User: How can an antibody grip a patch that mixes lysines and glutamates with hydrophobic side chains and exposed backbone? The target is a GNAT family acetyltransferase from Bacillota, possibly one domain of it.

Target: MKKLLDTCLAHFKLRFAEIEDVSLILSFIKELADYEKMLSEVVATEEDLRRSLFEQKTAEVIIGEYKNEPIAFALFFHNFSTFLGRPGIYLEDLYVKPEMRGKGMGKIILSYMAKLAIDRKCGRLE

Starting Fv: VH: QVQLQESGPGLVKPSQTLSLTCSFSGFSLSNSRNLIGWIRQPSGKGLEWLAHIKSDGTANYNPSLKSRLTISKDTSKNQVSLKITSVTAADTAVYFCARLIHLLDYFDSWGQGTLVTVSS VL: DIQMTQSTSSLSASVGDRVTITCRASQSIDGALNWYQQKPGKAVKLLIYWADKLESGVPSRFSGSGSGTDYTLTISSLQQEDFATYFCQQSLDLPFTFGQGTKLEIK

Folding the sequences together gives this model.
């Protein structure tokens, strides 16, 4: 089911998103867009995300939880470098709720992404 | 505008049950970000957290008083109640209710407090 | 339980002074520290949450800092209305615990 990964920050844990998280992921996307003053440009639906993320698996999502509440997400996908002959990881979105910023949560997520890239034999992380 | 107000008996005899009510406005307990907590302050002393209650009815209690405390809510009346059983003179204090903001767990709005004296 | 200690119970200062109030936790609390002001006959007022975040409507002369076990509240230029008792509170783990308070007296 879900596997929670401890971090160096007390009560802050990471997990991969599952299909049950579709509504949550959409809400994060809307929050990010609203923060960037682009909310009206979000046309994605829950069905779009269910299909693309969990049926077609074109991207992956990591959820950050503080005291068991989702407060951050990262959306990423694999790309490929022909000169390296290896996959890469492209980070599309990284978002931490504004009230939770200033405590290094974004850096913790990035550090995990770097570890993930190494574990998956990726040649780059963007 | 967020407001909270405590009401209580003023004077309670030892061994009786102390009942307090927090009436609030300007926010809703149906919003999971808003909790109500109780804090007390004996005369000339520091603040002691007693209990709080979440929107789903989950309660947490200070273990030093756990068996004596009951917190409950009535969402339709915008009220939260606290009961303390078997009171003694040590329970004489000013009692505050306050809104606890979920996750970071800080009390952003407090009532004025109500004095409860336990005396024969 | 995490114990919170305010080593100074009373502090005297003059209007215009820079005042620093300290708070120490018995273990690291990762910035989960809040500051409150209490004046006689008034509701307790939140000043600072999560170590250094200023609550809306609180004057900018108040600031918080610290990490790990050691935290401070600073008033950059003391005003007459700042006469009060100041409490820190940790919010990392239950039970939530408060420092015993620092009473700020104006000379």

Expert: It has to pair charges and satisfy the polar groups it buries. All structures and outcomes here come from computation, not measurement. Numbering is sequential along each chain; antibody residues carry VH or VL, and the rest are the target's.

Initially, VH R33 and VH D105 form salt bridges with E99 and K67, while VL W50 rests against K103 and VL L92 against A10 and H11. Each candidate is built on and compared with the baseline, the best design so far.

User: What do VH L103→S and VL S91→R do?

Expert: Predicted binding is much weaker. Both original residues hydrogen-bond to K67 through their backbones, and VH L103 lies against E69. The candidate has no reliable pose, so its contacts are unknown.

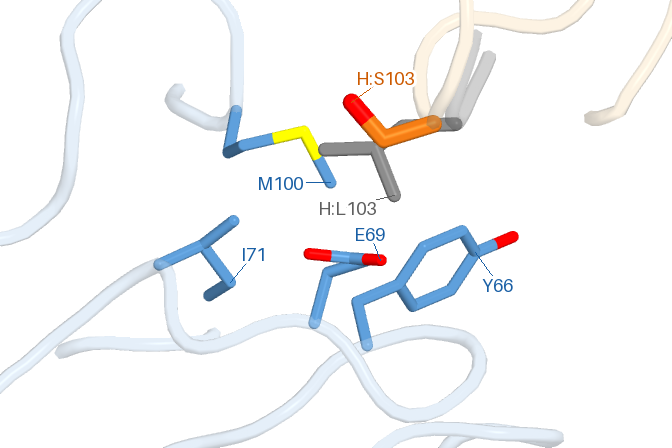
VH L103→S overlaid on the baseline pose near Y66, E69, I71 and M100, with the old side chain gray, the new orange and target residues blue. Here and below, any dashes link polar atoms that lie close in one sampled model; the text counts only contacts that most of the models share.

User: And VH H102→Y with VL D30→M and VL S91→Y?

Expert: Predicted affinity is far lower. In the baseline, VH H102 grazes E69, VL S91 bonds to K67, and VL D30 touches L9 and hydrogen-bonds to the A10 backbone. Methionine is a poor replacement for that bond, but no dependable structure confirms this explanation.

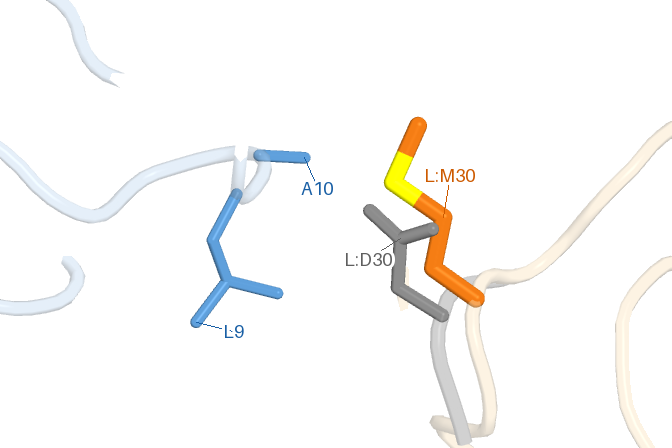
VL D30→M overlaid on the baseline pose beside L9 and A10.

User: What about VH H102→I and VL W50→L?

Expert: This pair gives much weaker predicted binding. VL W50 meets K103 through both packing and a backbone hydrogen bond. Leucine offers the lysine less surface and no aromatic face, a possible cost, though the new pose is uncertain and the VH substitution may contribute.

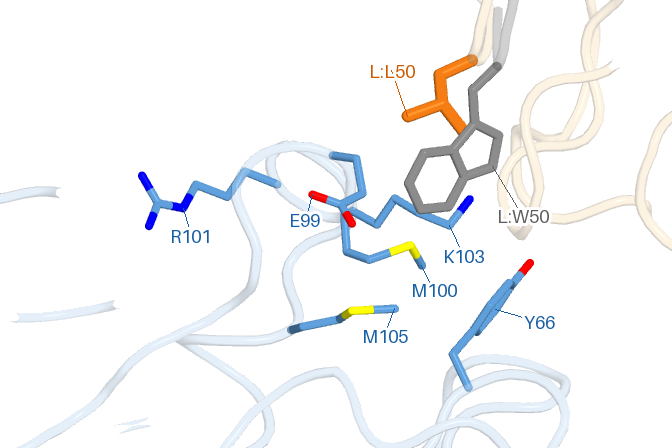
VL W50→L near M100, R101 and K103.

User: How do VL K53→W and VL L92→N fare?

Expert: Predicted affinity drops sharply. VL K53 donates a hydrogen bond to the R101 backbone, and VL L92 covers A10 and H11. The substitutions remove a flexible amine and a hydrophobic surface, and no trustworthy pose shows what replaces them.

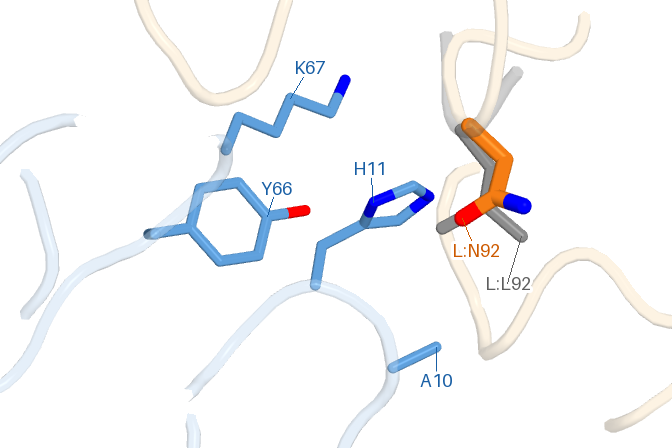
VL L92→N near A10, H11, Y66 and K67.

User: And VL D52→N with VL D93→M?

Expert: Predicted binding is weaker. VL D52 only brushes K103, whereas VL D93 hydrogen-bonds to H11; neither replacement holds a steady contact. VL D30 also shifts its packing from L9 to A10. Losing the histidine's polar partner is a plausible cause.

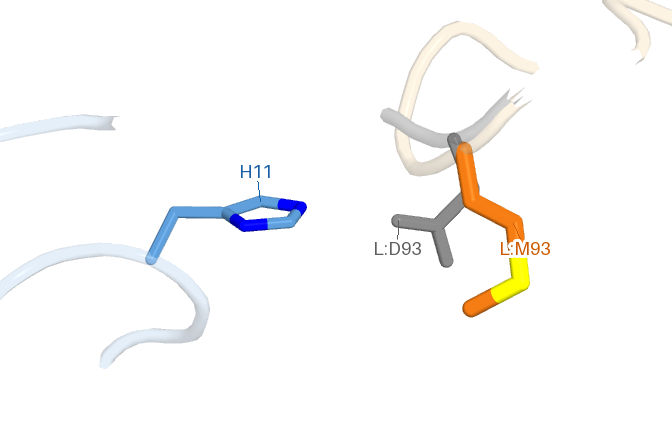
VL D93→M beside H11.

User: What comes of VH L104→R and VL L92→F?

Expert: The result is lower predicted affinity. VH R104 trades leucine's packing against M100 for contact with E99 and a hydrogen bond to its backbone. VL F92 preserves the A10 and H11 contacts. Elsewhere, VH K54 pairs with E69 and VH L103 reaches M100, but the bonds from VH L103 to K67 and VL K53 to R101 disappear, as does VL D30's contact with L9. Those losses may outweigh the gains.

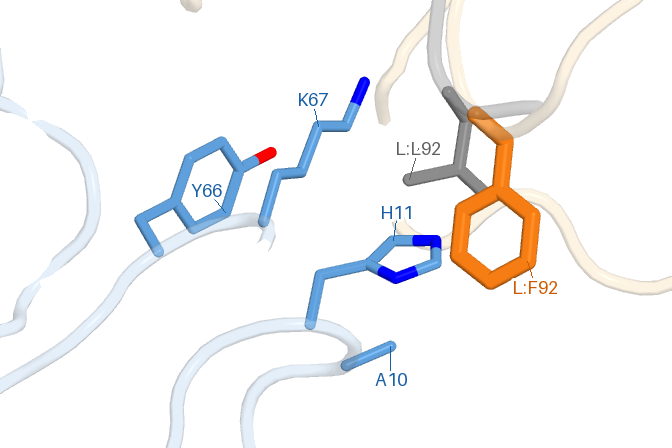
VL L92→F near A10, H11, Y66 and K67.

User: How about VH L103→M, VL A51→D and VL K53→N?

Expert: Binding is predicted to be far weaker. VL A51 hardly reaches K103, but the other two positions supply bonds to K67 and R101. Asparagine may be too short to replace lysine, although without a credible pose the cause stays open.

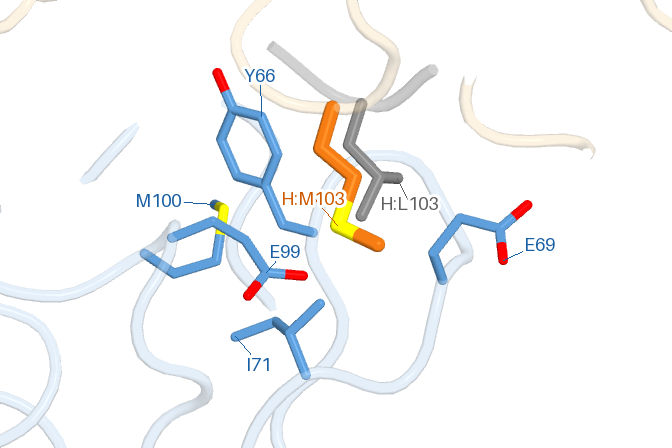
VH L103→M near Y66, E69, I71 and M100.

User: And VH R33→Q with VL L92→I?

Expert: Predicted affinity is much lower, leaving the starting Fv as the baseline. Neutral glutamine cannot keep the salt bridge to E99, and isoleucine branches closer to the backbone that bonds to H11. Either could matter; the new contacts are unresolved.

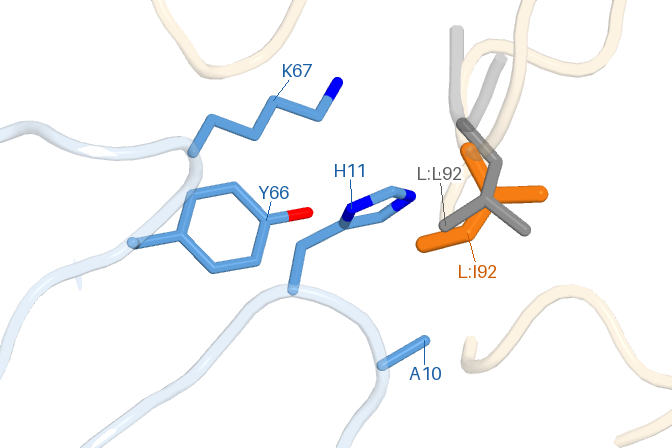
VL L92→I near A10, H11, Y66 and K67.

User: What do VH L104→Q and VL S91→G do?

Expert: Predicted binding is stronger, and this candidate becomes the baseline. VH Q104 gives up packing against M100 and hydrogen-bonds to the E99 backbone. Arginine makes that bond too, so glutamine may offer it with less disruption. VL G91 retains the backbone bond to K67, which needs no side chain. Neither substitution can take the credit alone.

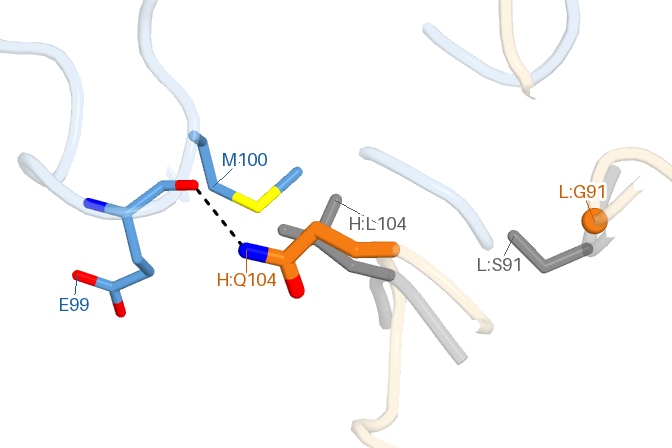
VH L104→Q and VL S91→G, with E99 and M100.

User: What about VL A32→D and VL L92→F?

Expert: Predicted affinity rises, and both are carried forward. Where alanine scarcely reaches K103, VL D32 forms a salt bridge with it and hydrogen-bonds to Y66. VL F92 keeps the A10 and H11 contacts but loses a backbone bond that leucine makes to K67 in the preceding baseline. E69 gains a salt bridge with VH K54, plus a hydrogen bond and packing from VH H102. The carboxylate is an attractive explanation, since phenylalanine also appears in a losing candidate, but it is not tested alone.

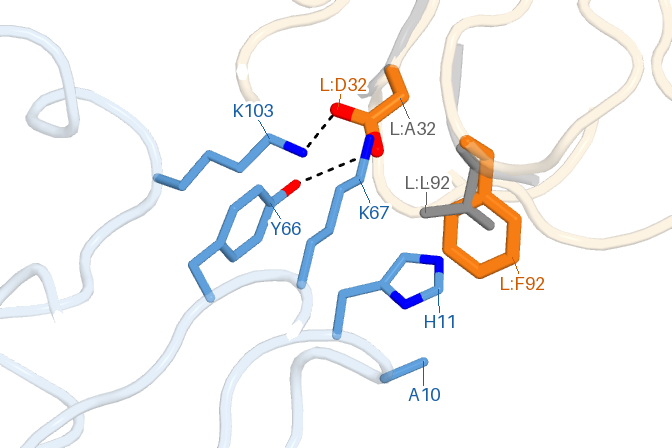
VL L92→F and VL A32→D near A10, H11, Y66 and K103.

User: And VH R33→Y, VH L103→G and VL D93→Q?

Expert: Together they greatly weaken predicted binding. In the baseline, VH R33 lies against E99, VH L103 against E69 and M100, and VL D93 bonds to H11. Glycine removes the leucine's packing surface and may loosen the loop, but there is no reliable pose to check.

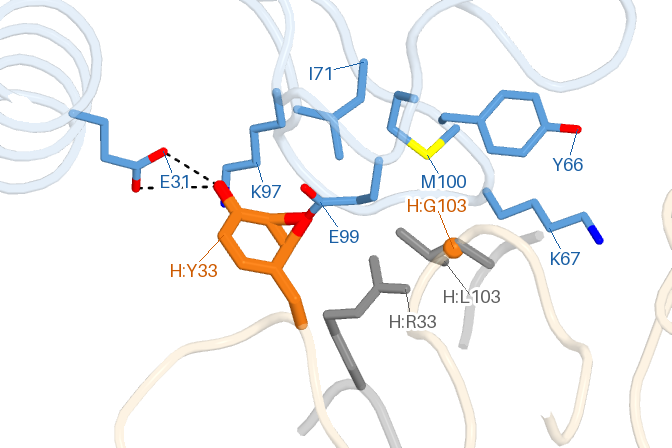
VH L103→G and VH R33→Y near K67, I71, E99 and M100.

User: How do VH L35→N, VH Y106→F and VL E55→Q fare?

Expert: Predicted affinity is higher, so all three join the baseline. None of these positions steadily contacts the target before or after, and the salt bridge from VH K54 to E69 is lost. The contacts do not explain the gain.

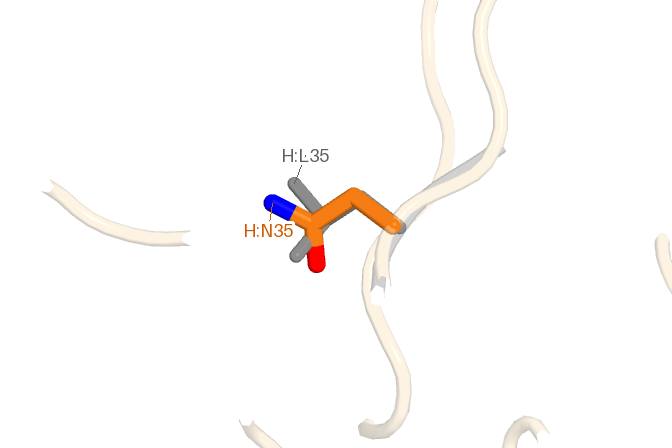
VH L35→N, with no target residue close enough to draw.

User: What comes of VH L103→V and VL K53→Y?

Expert: Predicted binding is much weaker. VH V103 touches Y66, K67, E69 and M100 but lacks leucine's backbone bond to K67. VL Y53 bonds to the R101 backbone, whereas the baseline lysine now engages G102. VL D30 loses its hold on L9 and A10. VH R33 regains its E99 salt bridge and VH Q104 reaches M100, apparently too little to compensate.

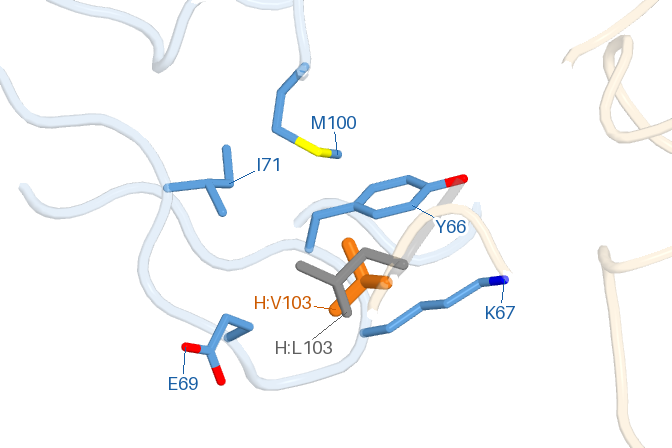
VH L103→V among Y66, K67, E69, I71 and M100.

User: And VL D32→Q with VL G91→W?

Expert: Predicted affinity falls steeply. Glutamine removes the charge that pairs with K103, and tryptophan may crowd the backbone's approach to K67. Both are inferences, as the candidate has no convincing pose.

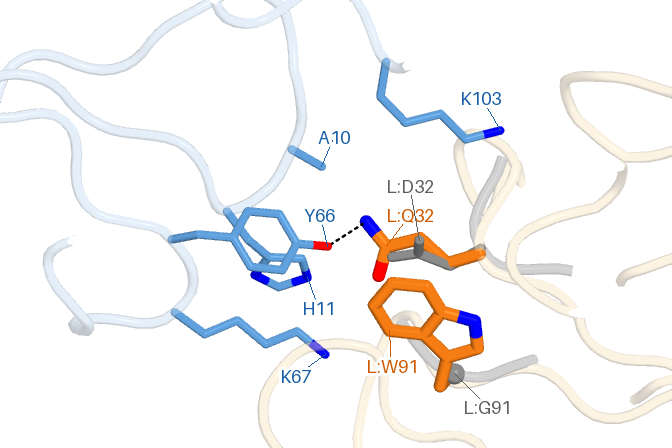
VL D32→Q and VL G91→W near Y66, K67 and K103.

User: What about VL D30→E, VL D32→F and VL G91→D?

Expert: They give far weaker predicted binding. VL E30 keeps the bonds to A10 and K103, while its packing moves from L9 to A10. VL F32 lies against L9, Y66 and K103 but makes neither of aspartate's polar links. VL D91 keeps the backbone bond to K67, and VH L103 loses M100. Aromatic packing may be a poor exchange for the salt bridge and hydrogen bond.

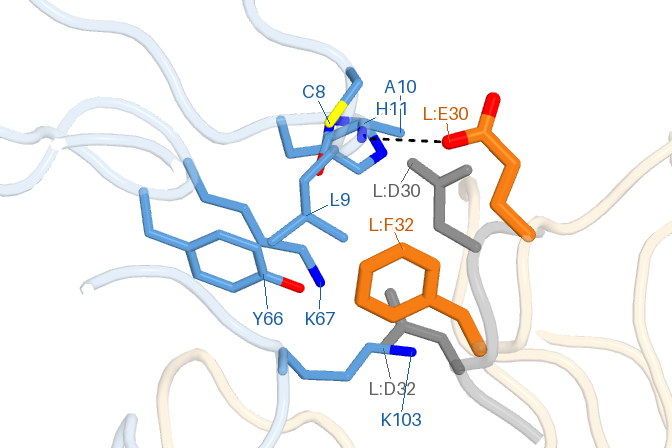
VL D30→E and VL D32→F near L9, A10, Y66 and K103.

User: Which design is best overall, and what does this target want?

Expert: The best combines VH L35→N, L104→Q and Y106→F with VL A32→D, E55→Q, S91→G and L92→F. Its predicted affinity is far higher than the starting Fv's, and its interface is modelled with confidence.

Final Fv: VH: QVQLQESGPGLVKPSQTLSLTCSFSGFSLSNSRNNIGWIRQPSGKGLEWLAHIKSDGTANYNPSLKSRLTISKDTSKNQVSLKITSVTAADTAVYFCARLIHLQDFFDSWGQGTLVTVSS VL: DIQMTQSTSSLSASVGDRVTITCRASQSIDGDLNWYQQKPGKAVKLLIYWADKLQSGVPSRFSGSGSGTDYTLTISSLQQEDFATYFCQQGFDLPFTFGQGTKLEIK

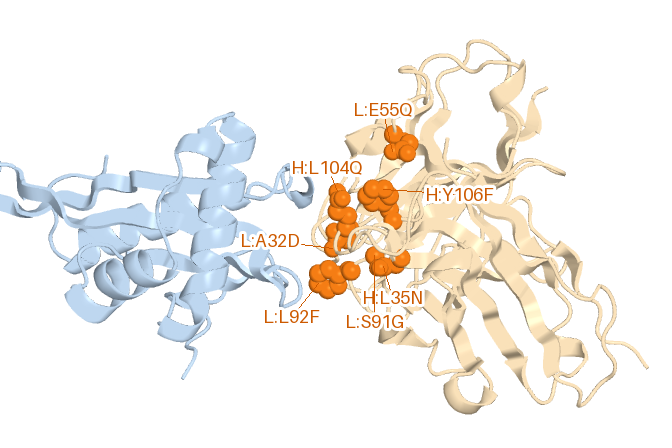
The final complex, with the target pale blue, the binder pale orange and substituted side chains as orange spheres.

The predictions favor carboxylates facing the target's lysines: VH D105 at K67, and VL D32 at K103 and Y66. They favor hydrogen bonds to the target's backbone, from VH Q104 to E99, VL D30 to A10 and VL K53 to G102, with VH H102 and VL D93 as polar partners for E69 and H11.

Packing comes from VH L103 against E69 and M100, VH R33 against E99, VL W50 against M100 and K103, and VL F92 against A10 and H11. VL position 91 binds through its backbone and appears best kept tiny.

The predictions argue against enlarging VL position 91, removing the charge at VL D32 or VL D93, and replacing VH L103, VH R33 or VL K53. Because every candidate combines substitutions, these are recurring patterns rather than isolated effects.